The binder covers a surface of a TACK-group Holliday junction resolvase where a helix lies beside a strand and the loop leading into it. Lysines and glutamates there surround a patch of aromatic and aliphatic side chains.

Target: MNRQYARGRAYEYKALIKLREEGWLAQRSAASHSPIDIFAGKGAQTVLIQIKSGKARVKEADRQVLREWAQAFNAKAEIWHFQKRKAISVELVFP

Starting binder, a nanobody: EVQLVESGGGLVQAGDSLRLSCTASGRTHGLFNKAWFRQAPGKEREFVSVIDTVLGNTDYADSVRGRFSISADSAKNTVYLQMNSLKPEDTAVYYCAVGRGYDPDGVSLPESYSHWGQGTQVTVSS

Modelled complex:
Amino acid sequence: MNRQYARGRAYEYKALIKLREEGWLAQRSAASHSPIDIFAGKGAQTVLIQIKSGKARVKEADRQVLREWAQAFNAKAEIWHFQKRKAISVELVFP
Amino acid sequence: EVQLVESGGGLVQAGDSLRLSCTASGRTHGLFNKAWFRQAPGKEREFVSVIDTVLGNTDYADSVRGRFSISADSAKNTVYLQMNSLKPEDTAVYYCAVGRGYDPDGVSLPESYSHWGQGTQVTVSS
């Protein structure tokens, strides 16, 4: 099993737990290579989240895809950055 | 808007323990890095401890490692600082801070935190 892939799956589960603790209805996307890893809703708010693990940088083109999806869903878009033994970083992509 | 309310400060003797609390309210989504800083008279504000409330990872300044313990209760939106074996050098105003932590290597830097409490005084007499 690819360690980075397994670590990314673990981070997605941690993100889901945290969102549900905060009262969001949240679910993982099943599609591989999807720009959206987690869809979450709470009241009138929707947030679309991409999970990134490791040191790889997100390209601006990828951010633009997230913005397009957020606009289509009338939602916010975030990238949650996880690195081994480092604090989480939450990047606001849209609005 | 986000509000942070600290409590638990006070005057204690060297060797005593004290527990600080910080409760967040408002639009707290995404502010998952919760930290304590402190500032003694005449000194710059310094990092004490941080917890990543998604992964549970913690870190501490060397001066408090082994004596202080940070924890969080996500259901109460509260972070705690347990301070044991207090020393006169721990005397300071203690500030709670929360942030998104866009630079994970910078969690000891005040710039990584977007919201701050008003602080609670801890005074340790010898």

Numbering runs sequentially along each chain, not by an antibody scheme. All structures and binding changes here are computed predictions, not observations. Each trial edits the baseline, the best binder so far.

Trial 1. What does Tyr102Leu/Gly106Lys do in the binder's CDR3 loop?

Result: Predicted affinity falls sharply. Tyr102 hydrogen-bonds through its backbone to target Ser89, while Gly106 has no steady contact. The variant has no reliable docking position, and neither edit can be singled out.

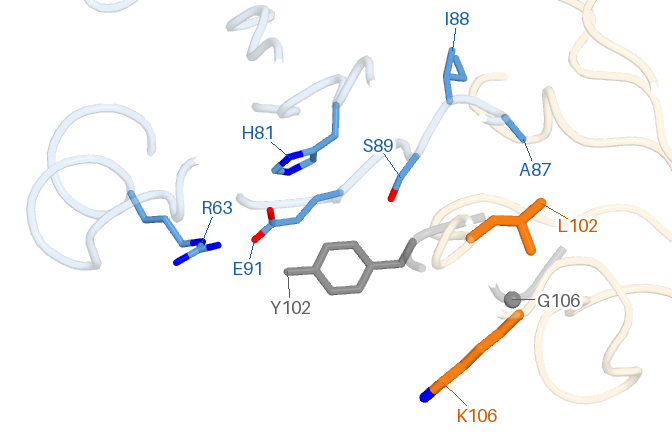
Tyr102Leu/Gly106Lys near target Ser89 and Glu91, with old side chains gray, new ones orange and target residues blue. Only one of the repeated predictions is pictured each time, with dashes for its possible hydrogen bonds; the description keeps to bonds found in a majority of the models.

Trial 2. How does Asn33Gln/Arg100Lys/Tyr102Val fare across CDR1 and CDR3?

Result: It is far inferior by the score. Asn33 hydrogen-bonds to the backbone of target Ile88, and Arg100 pairs backbones with target Val90 while lying against Val90 and Leu92. The variant cannot be placed with confidence, perhaps because even similar side chains differ in reach.

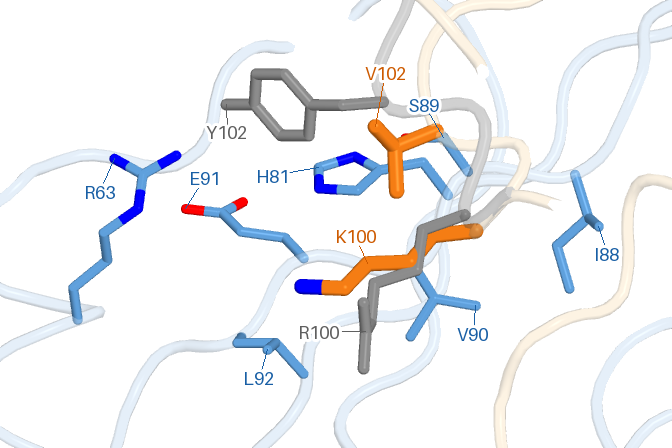
Arg100Lys/Tyr102Val overlaid near target Ser89, Val90 and Leu92.

Trial 3. What follows from Gly30Lys in CDR1?

Result: Predicted affinity falls steeply. Gly30 only grazes target Val90, yet this edit alone leaves the binding mode uncertain. The loop may need glycine's small size or backbone freedom.

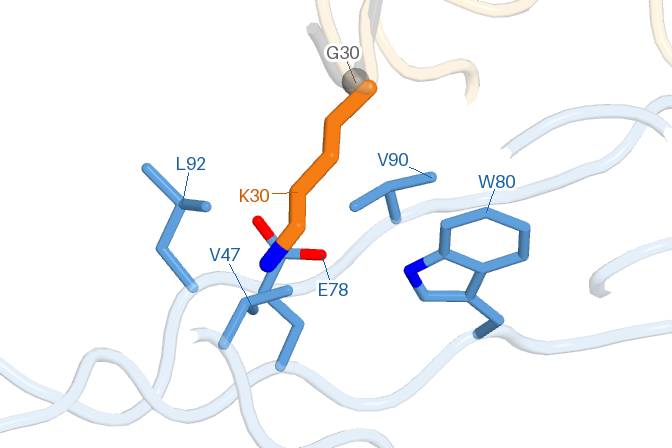
Gly30Lys overlaid near target Trp80 and Val90.

Trial 4. What about Tyr102Ser in CDR3?

Result: The variant is superior by the score and becomes the baseline. The backbone hydrogen bond to target Ser89 fades to a slight contact. That does not explain the gain, but the aromatic ring appears dispensable.

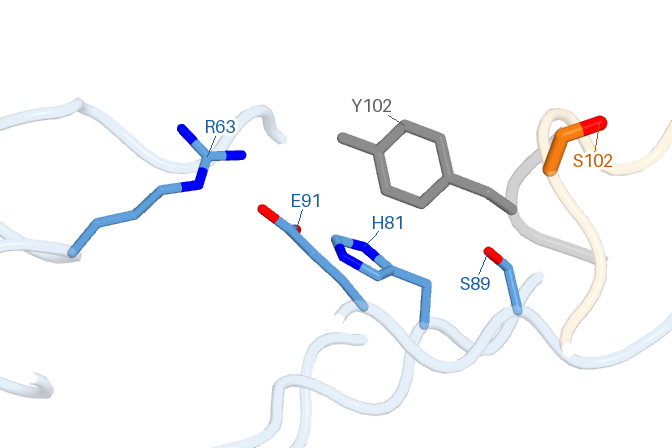
Tyr102Ser near target His81 and Ser89.

Trial 5. How does Asp52Ile/Asp105Tyr, in CDR2 and CDR3, compare?

Result: Predicted affinity falls a long way. Asp52 rests on target Ala87 and Ile88, hydrogen-bonding to the latter's backbone, and Asp105 forms a salt bridge with target Lys86. Both carboxylates go, which may explain why no dependable pose emerges.

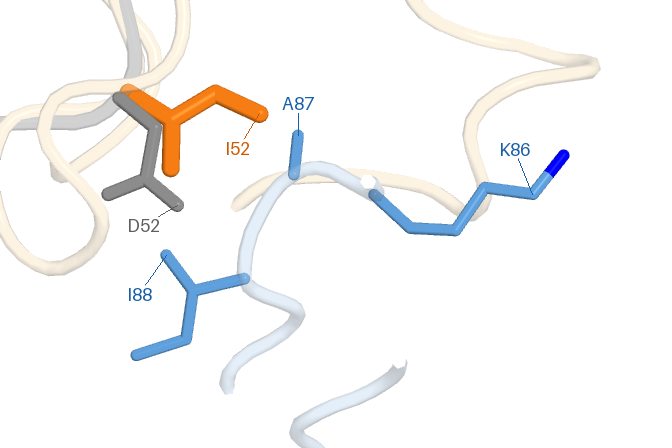
Asp52Ile overlaid near target Ala87 and Ile88.

Trial 6. What is the effect of Phe32Ser in CDR1?

Result: By the score it is greatly inferior. Phe32 nestles among target Lys18, Trp80, Ile88 and Val90. Serine is probably too small and polar to fill this largely hydrophobic hollow, and the docking becomes uncertain.

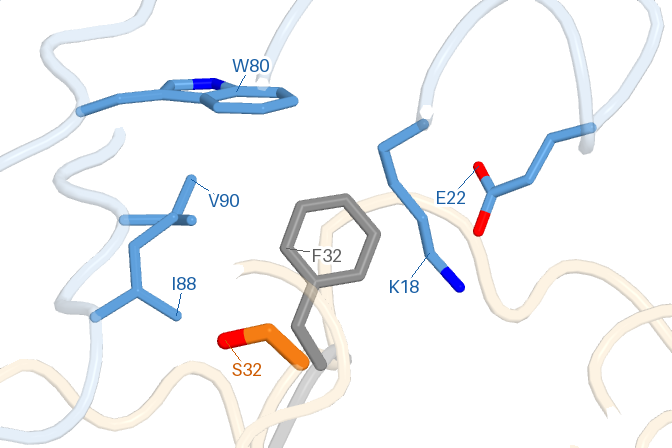
Phe32Ser overlaid near target Trp80, Ile88 and Val90.

Trial 7. What happens with Phe32Gln/Gly101Gln/Asp105Ala?

Result: There is a large fall in predicted affinity. The binder loses the Phe32 ring and its salt bridge to target Lys86, and gains bulk where Gly101 skims target Ile88 and Ser89. No credible pose remains, and any of these could be responsible.

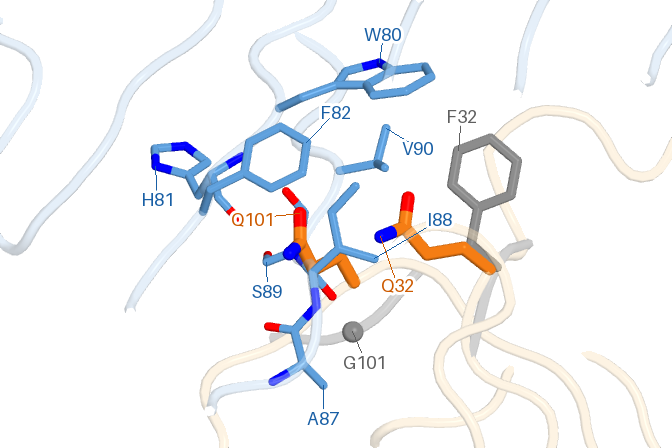
Phe32Gln/Gly101Gln overlaid near target Trp80, Ile88 and Ser89.

Trial 8. Where does Phe32Leu/Asn57Gln/Ser102Asn, one edit per CDR, stand?

Result: It is much inferior by the score. Leucine is hydrophobic but lacks a broad ring, and glutamine lengthens Asn57, which hydrogen-bonds to the backbone of target Lys86. Ser102 has little contact to lose. With the placement unresolved, the cause stays open.

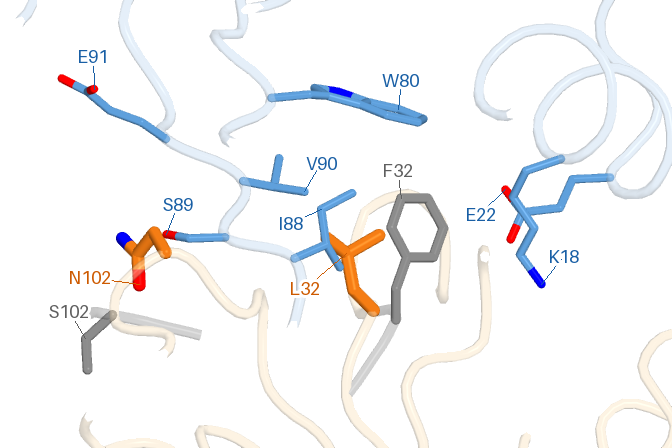
Phe32Leu/Ser102Asn overlaid near target Trp80 and Ser89.

Trial 9. What does Gly101Lys/Ser102Val/Asp105Ser do to CDR3?

Result: Predicted affinity falls heavily. Two small residues beside target Ser89 grow, and the charge partner of target Lys86 disappears. Crowding or a more positive loop might explain the lack of a settled pose.

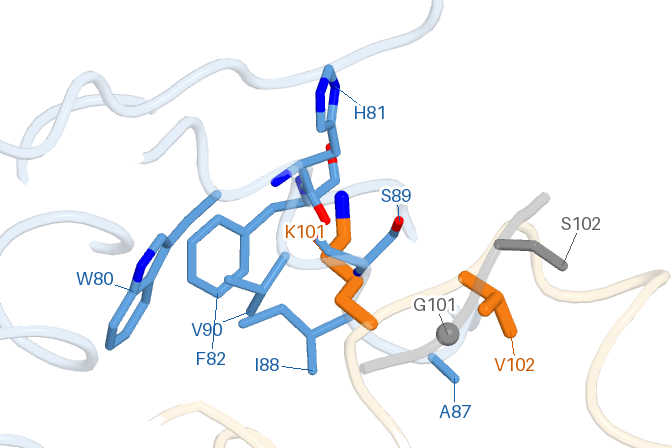
Gly101Lys/Ser102Val overlaid near target Ile88 and Ser89.

Trial 10. How does Asn33Ile/Thr53Ser/Asp103Gly perform?

Result: Predicted affinity rises, and all three edits carry forward. Ile33 trades a hydrogen bond for nonpolar contact with target Ile88. Ser53 in CDR2 hydrogen-bonds to target Lys18, which threonine only brushed. Gly103 makes a backbone hydrogen bond to target Ser89, where aspartate had no steady contact. The binder also shifts, with His29 leaving target Trp24 and Glu78 for Glu22, so no single edit earns the credit.

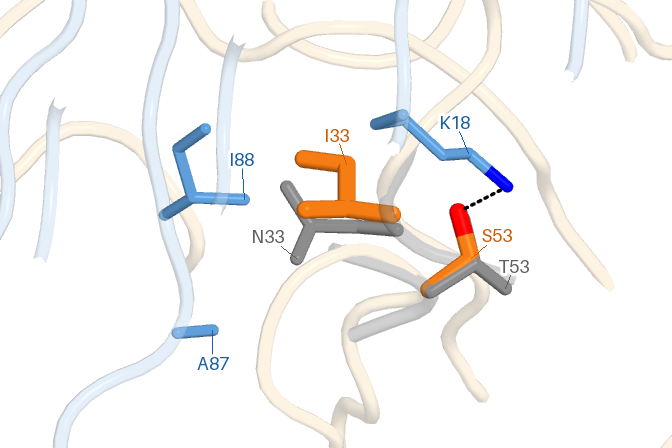
Asn33Ile/Thr53Ser near target Lys18 and Ile88.

Trial 11. What comes of Phe32Leu/Ser53Asn?

Result: The pair is far inferior by the score. Leu32 still reaches target Lys18 and Trp80, but not Ile88 or Val90. Asn53 loses serine's hydrogen bonds to target Lys18, and neighbouring Val54 loses its contact with that lysine. Both helix and strand seem less firmly held.

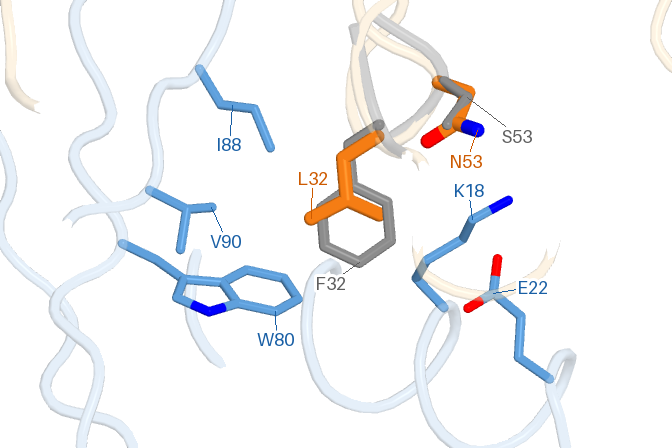
Phe32Leu/Ser53Asn near target Lys18, Trp80 and Ile88.

Trial 12. What about Arg100Phe/Gly101His/Gly103Tyr in CDR3?

Result: Predicted affinity falls drastically. In this baseline Arg100 forms a salt bridge with target Glu78, and the glycines run beside target Ser89. Three rings remove that charge and may crowd the strand, though the pose is too uncertain to tell.

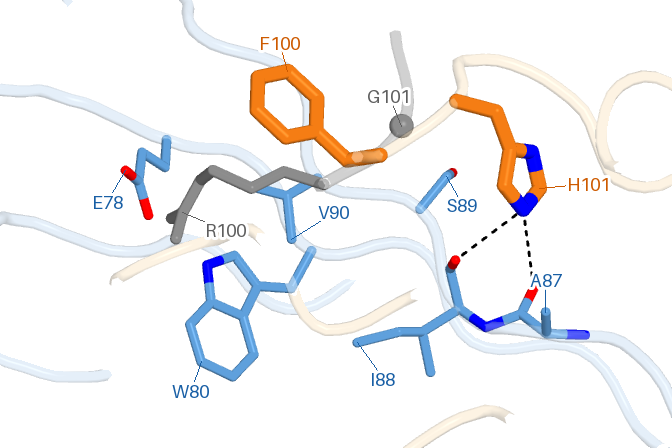
Arg100Phe/Gly101His overlaid near target Glu78, Ser89 and Val90.

Trial 13. How does Gly30Ile/Ser53Asn/Leu55Met compare?

Result: The score marks it as greatly inferior. Ile30 swaps a backbone hydrogen bond to target Glu22 for packing against Lys18, Leu19 and Glu22. Asn53 bonds to target Lys18 through its backbone only. Met55 keeps leucine's contacts with target Tyr11, Lys14 and Phe82. CDR1 gains further contacts, but these may not offset crowding at position 30 or the loss of serine's hydroxyl.

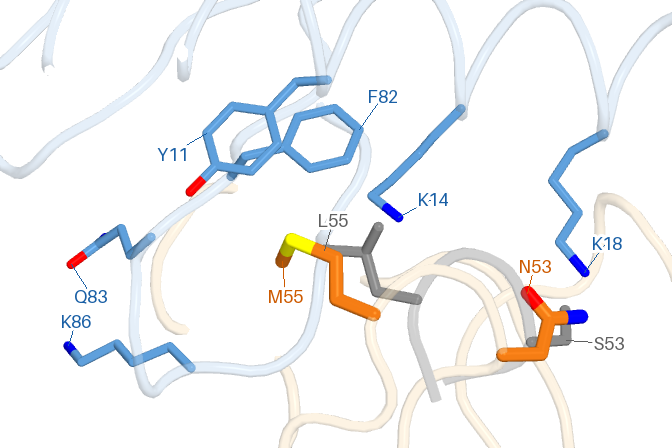
Leu55Met/Ser53Asn near target Tyr11, Lys18 and Phe82.

Trial 14. What does Pro104Asp/Glu111Ser do in CDR3?

Result: Predicted affinity rises, making this the baseline. Pro104 lies against target His81 and hydrogen-bonds through its backbone to target Gln83, whereas Asp104 only grazes target Lys86. Position 111 has no steady contact either way. The pose shifts, returning His29 to target Trp24 and Glu78 but bringing binder Lys34 near the like-charged target Lys18. The contacts do not clearly explain the gain.

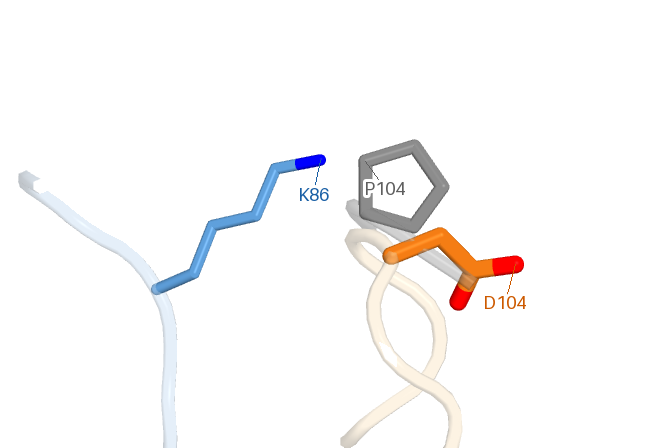
Pro104Asp near target Lys86, with the old binder overlaid.

Trial 15. What follows from Asp52Asn/Leu55Arg/Gly103Glu?

Result: Predicted affinity falls markedly. Position 52 loses its charge, arginine replaces a leucine that sits against target Tyr11, Lys14 and Phe82, and a side chain appears where Gly103 now bonds through its backbone to target Lys86. No trustworthy pose results; repulsion from the target's lysines is one possible cause.

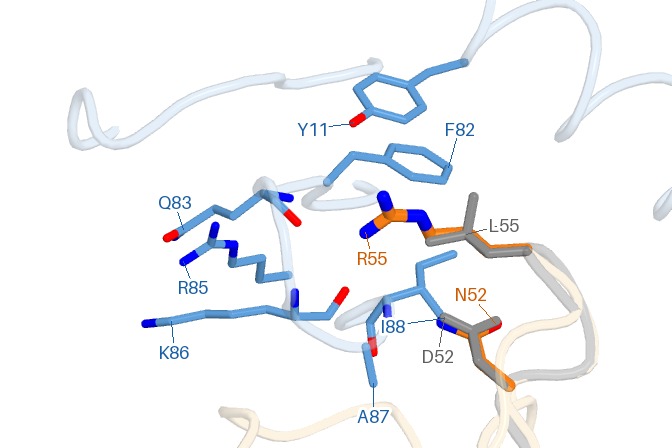
Leu55Arg/Asp52Asn overlaid near target Tyr11, Phe82 and Ile88.

Trial 16. How does His29Asn/Asp52Ile/Arg100Tyr fare?

Result: It is inferior by the score, by a wide margin. The edits alter three contact points: His29 on target Trp24 and Glu78, Asp52 on target Ile88, and Arg100 on target Val90 and Leu92. The binder finds no convincing position, and the blame cannot be divided.

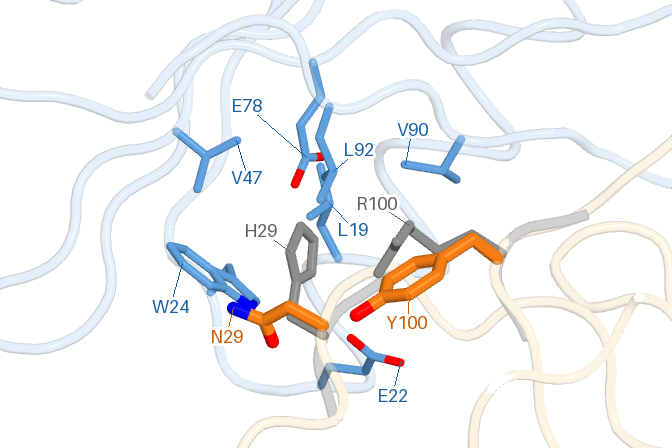
His29Asn/Arg100Tyr overlaid near target Trp24, Glu78 and Val90.

Trial 17. What is the effect of Ile33Asn/Val107Leu?

Result: Predicted affinity falls. Asn33 regains its hydrogen bond to the backbone of target Ile88 but gives up packing against Ala87 and Ile88. Leu107 in CDR3 makes fuller contact with target Ala87 than valine does. This suggests that position 33 prefers a nonpolar side chain, although Leu107 could also be at fault.

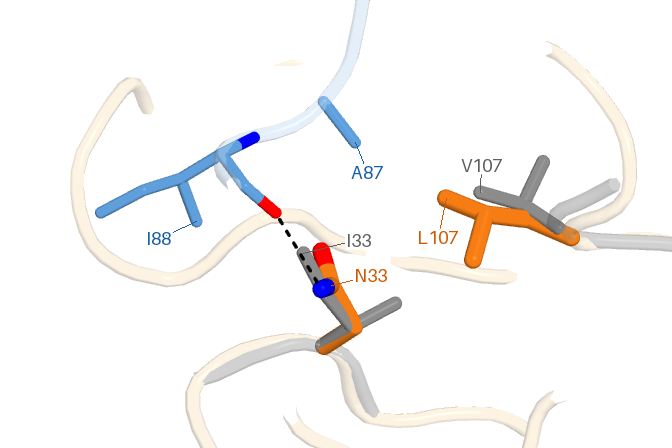
Ile33Asn/Val107Leu near target Ala87 and Ile88.

Trial 18. What does Arg27Ile/Phe32Tyr/Ile33Val do in CDR1?

Result: Predicted affinity is essentially unchanged, and the baseline stays. Ile27 removes a positive charge near target Lys76. Tyr32 keeps the ring's contacts and adds a hydrogen bond to target Glu22, while Val33 keeps target Ile88 but loses Ala87. Elsewhere, salt bridges form with target Glu78 and Lys86, and framework Ser74 leaves target Glu21. Gains and losses may cancel.

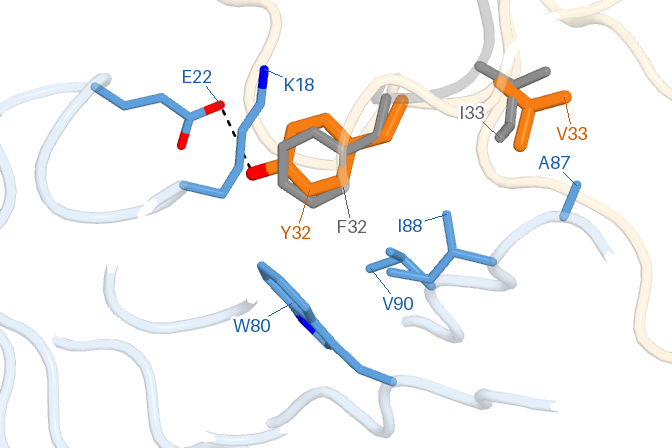
Phe32Tyr/Ile33Val near target Glu22, Trp80 and Ile88.

The best design is that of trial 14, carrying Asn33Ile/Thr53Ser/Tyr102Ser/Asp103Gly/Pro104Asp/Glu111Ser. Its predicted affinity is far above the starting binder's, and its interface is modelled with confidence.

Final sequence: EVQLVESGGGLVQAGDSLRLSCTASGRTHGLFIKAWFRQAPGKEREFVSVIDSVLGNTDYADSVRGRFSISADSAKNTVYLQMNSLKPEDTAVYYCAVGRGSGDDGVSLPSSYSHWGQGTQVTVSS

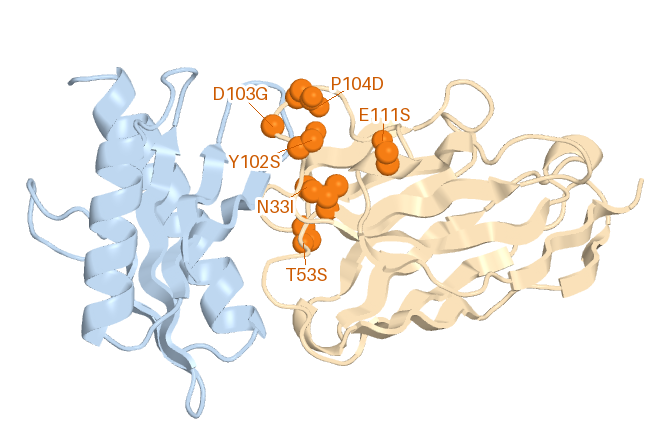
The final complex, target pale blue and binder pale orange, with side chains that differ from the start as orange spheres.

The predictions favor an aromatic ring at binder position 32, filling the hollow between target Lys18, Trp80, Ile88 and Val90. Around it, they favor a branched nonpolar residue at 33 against target Ile88, a small hydroxyl at 53 for target Lys18, and Val54 and Leu55 over target Phe82. His29, Asp52 and Arg100 hold target Glu78, Ile88 and Val90 respectively. In CDR3, serine is preferred to tyrosine at 102, and glycines remain at 101 and 103. Much of this rests on combined edits or retained contacts, so it is tentative.

The clearest things to avoid are a small polar residue at 32 and lysine at 30. Leucine at 32, asparagine at 53, bulk at 101 or 103, and replacing Asp52 or Arg100 also accompany large predicted losses, though only alongside other edits.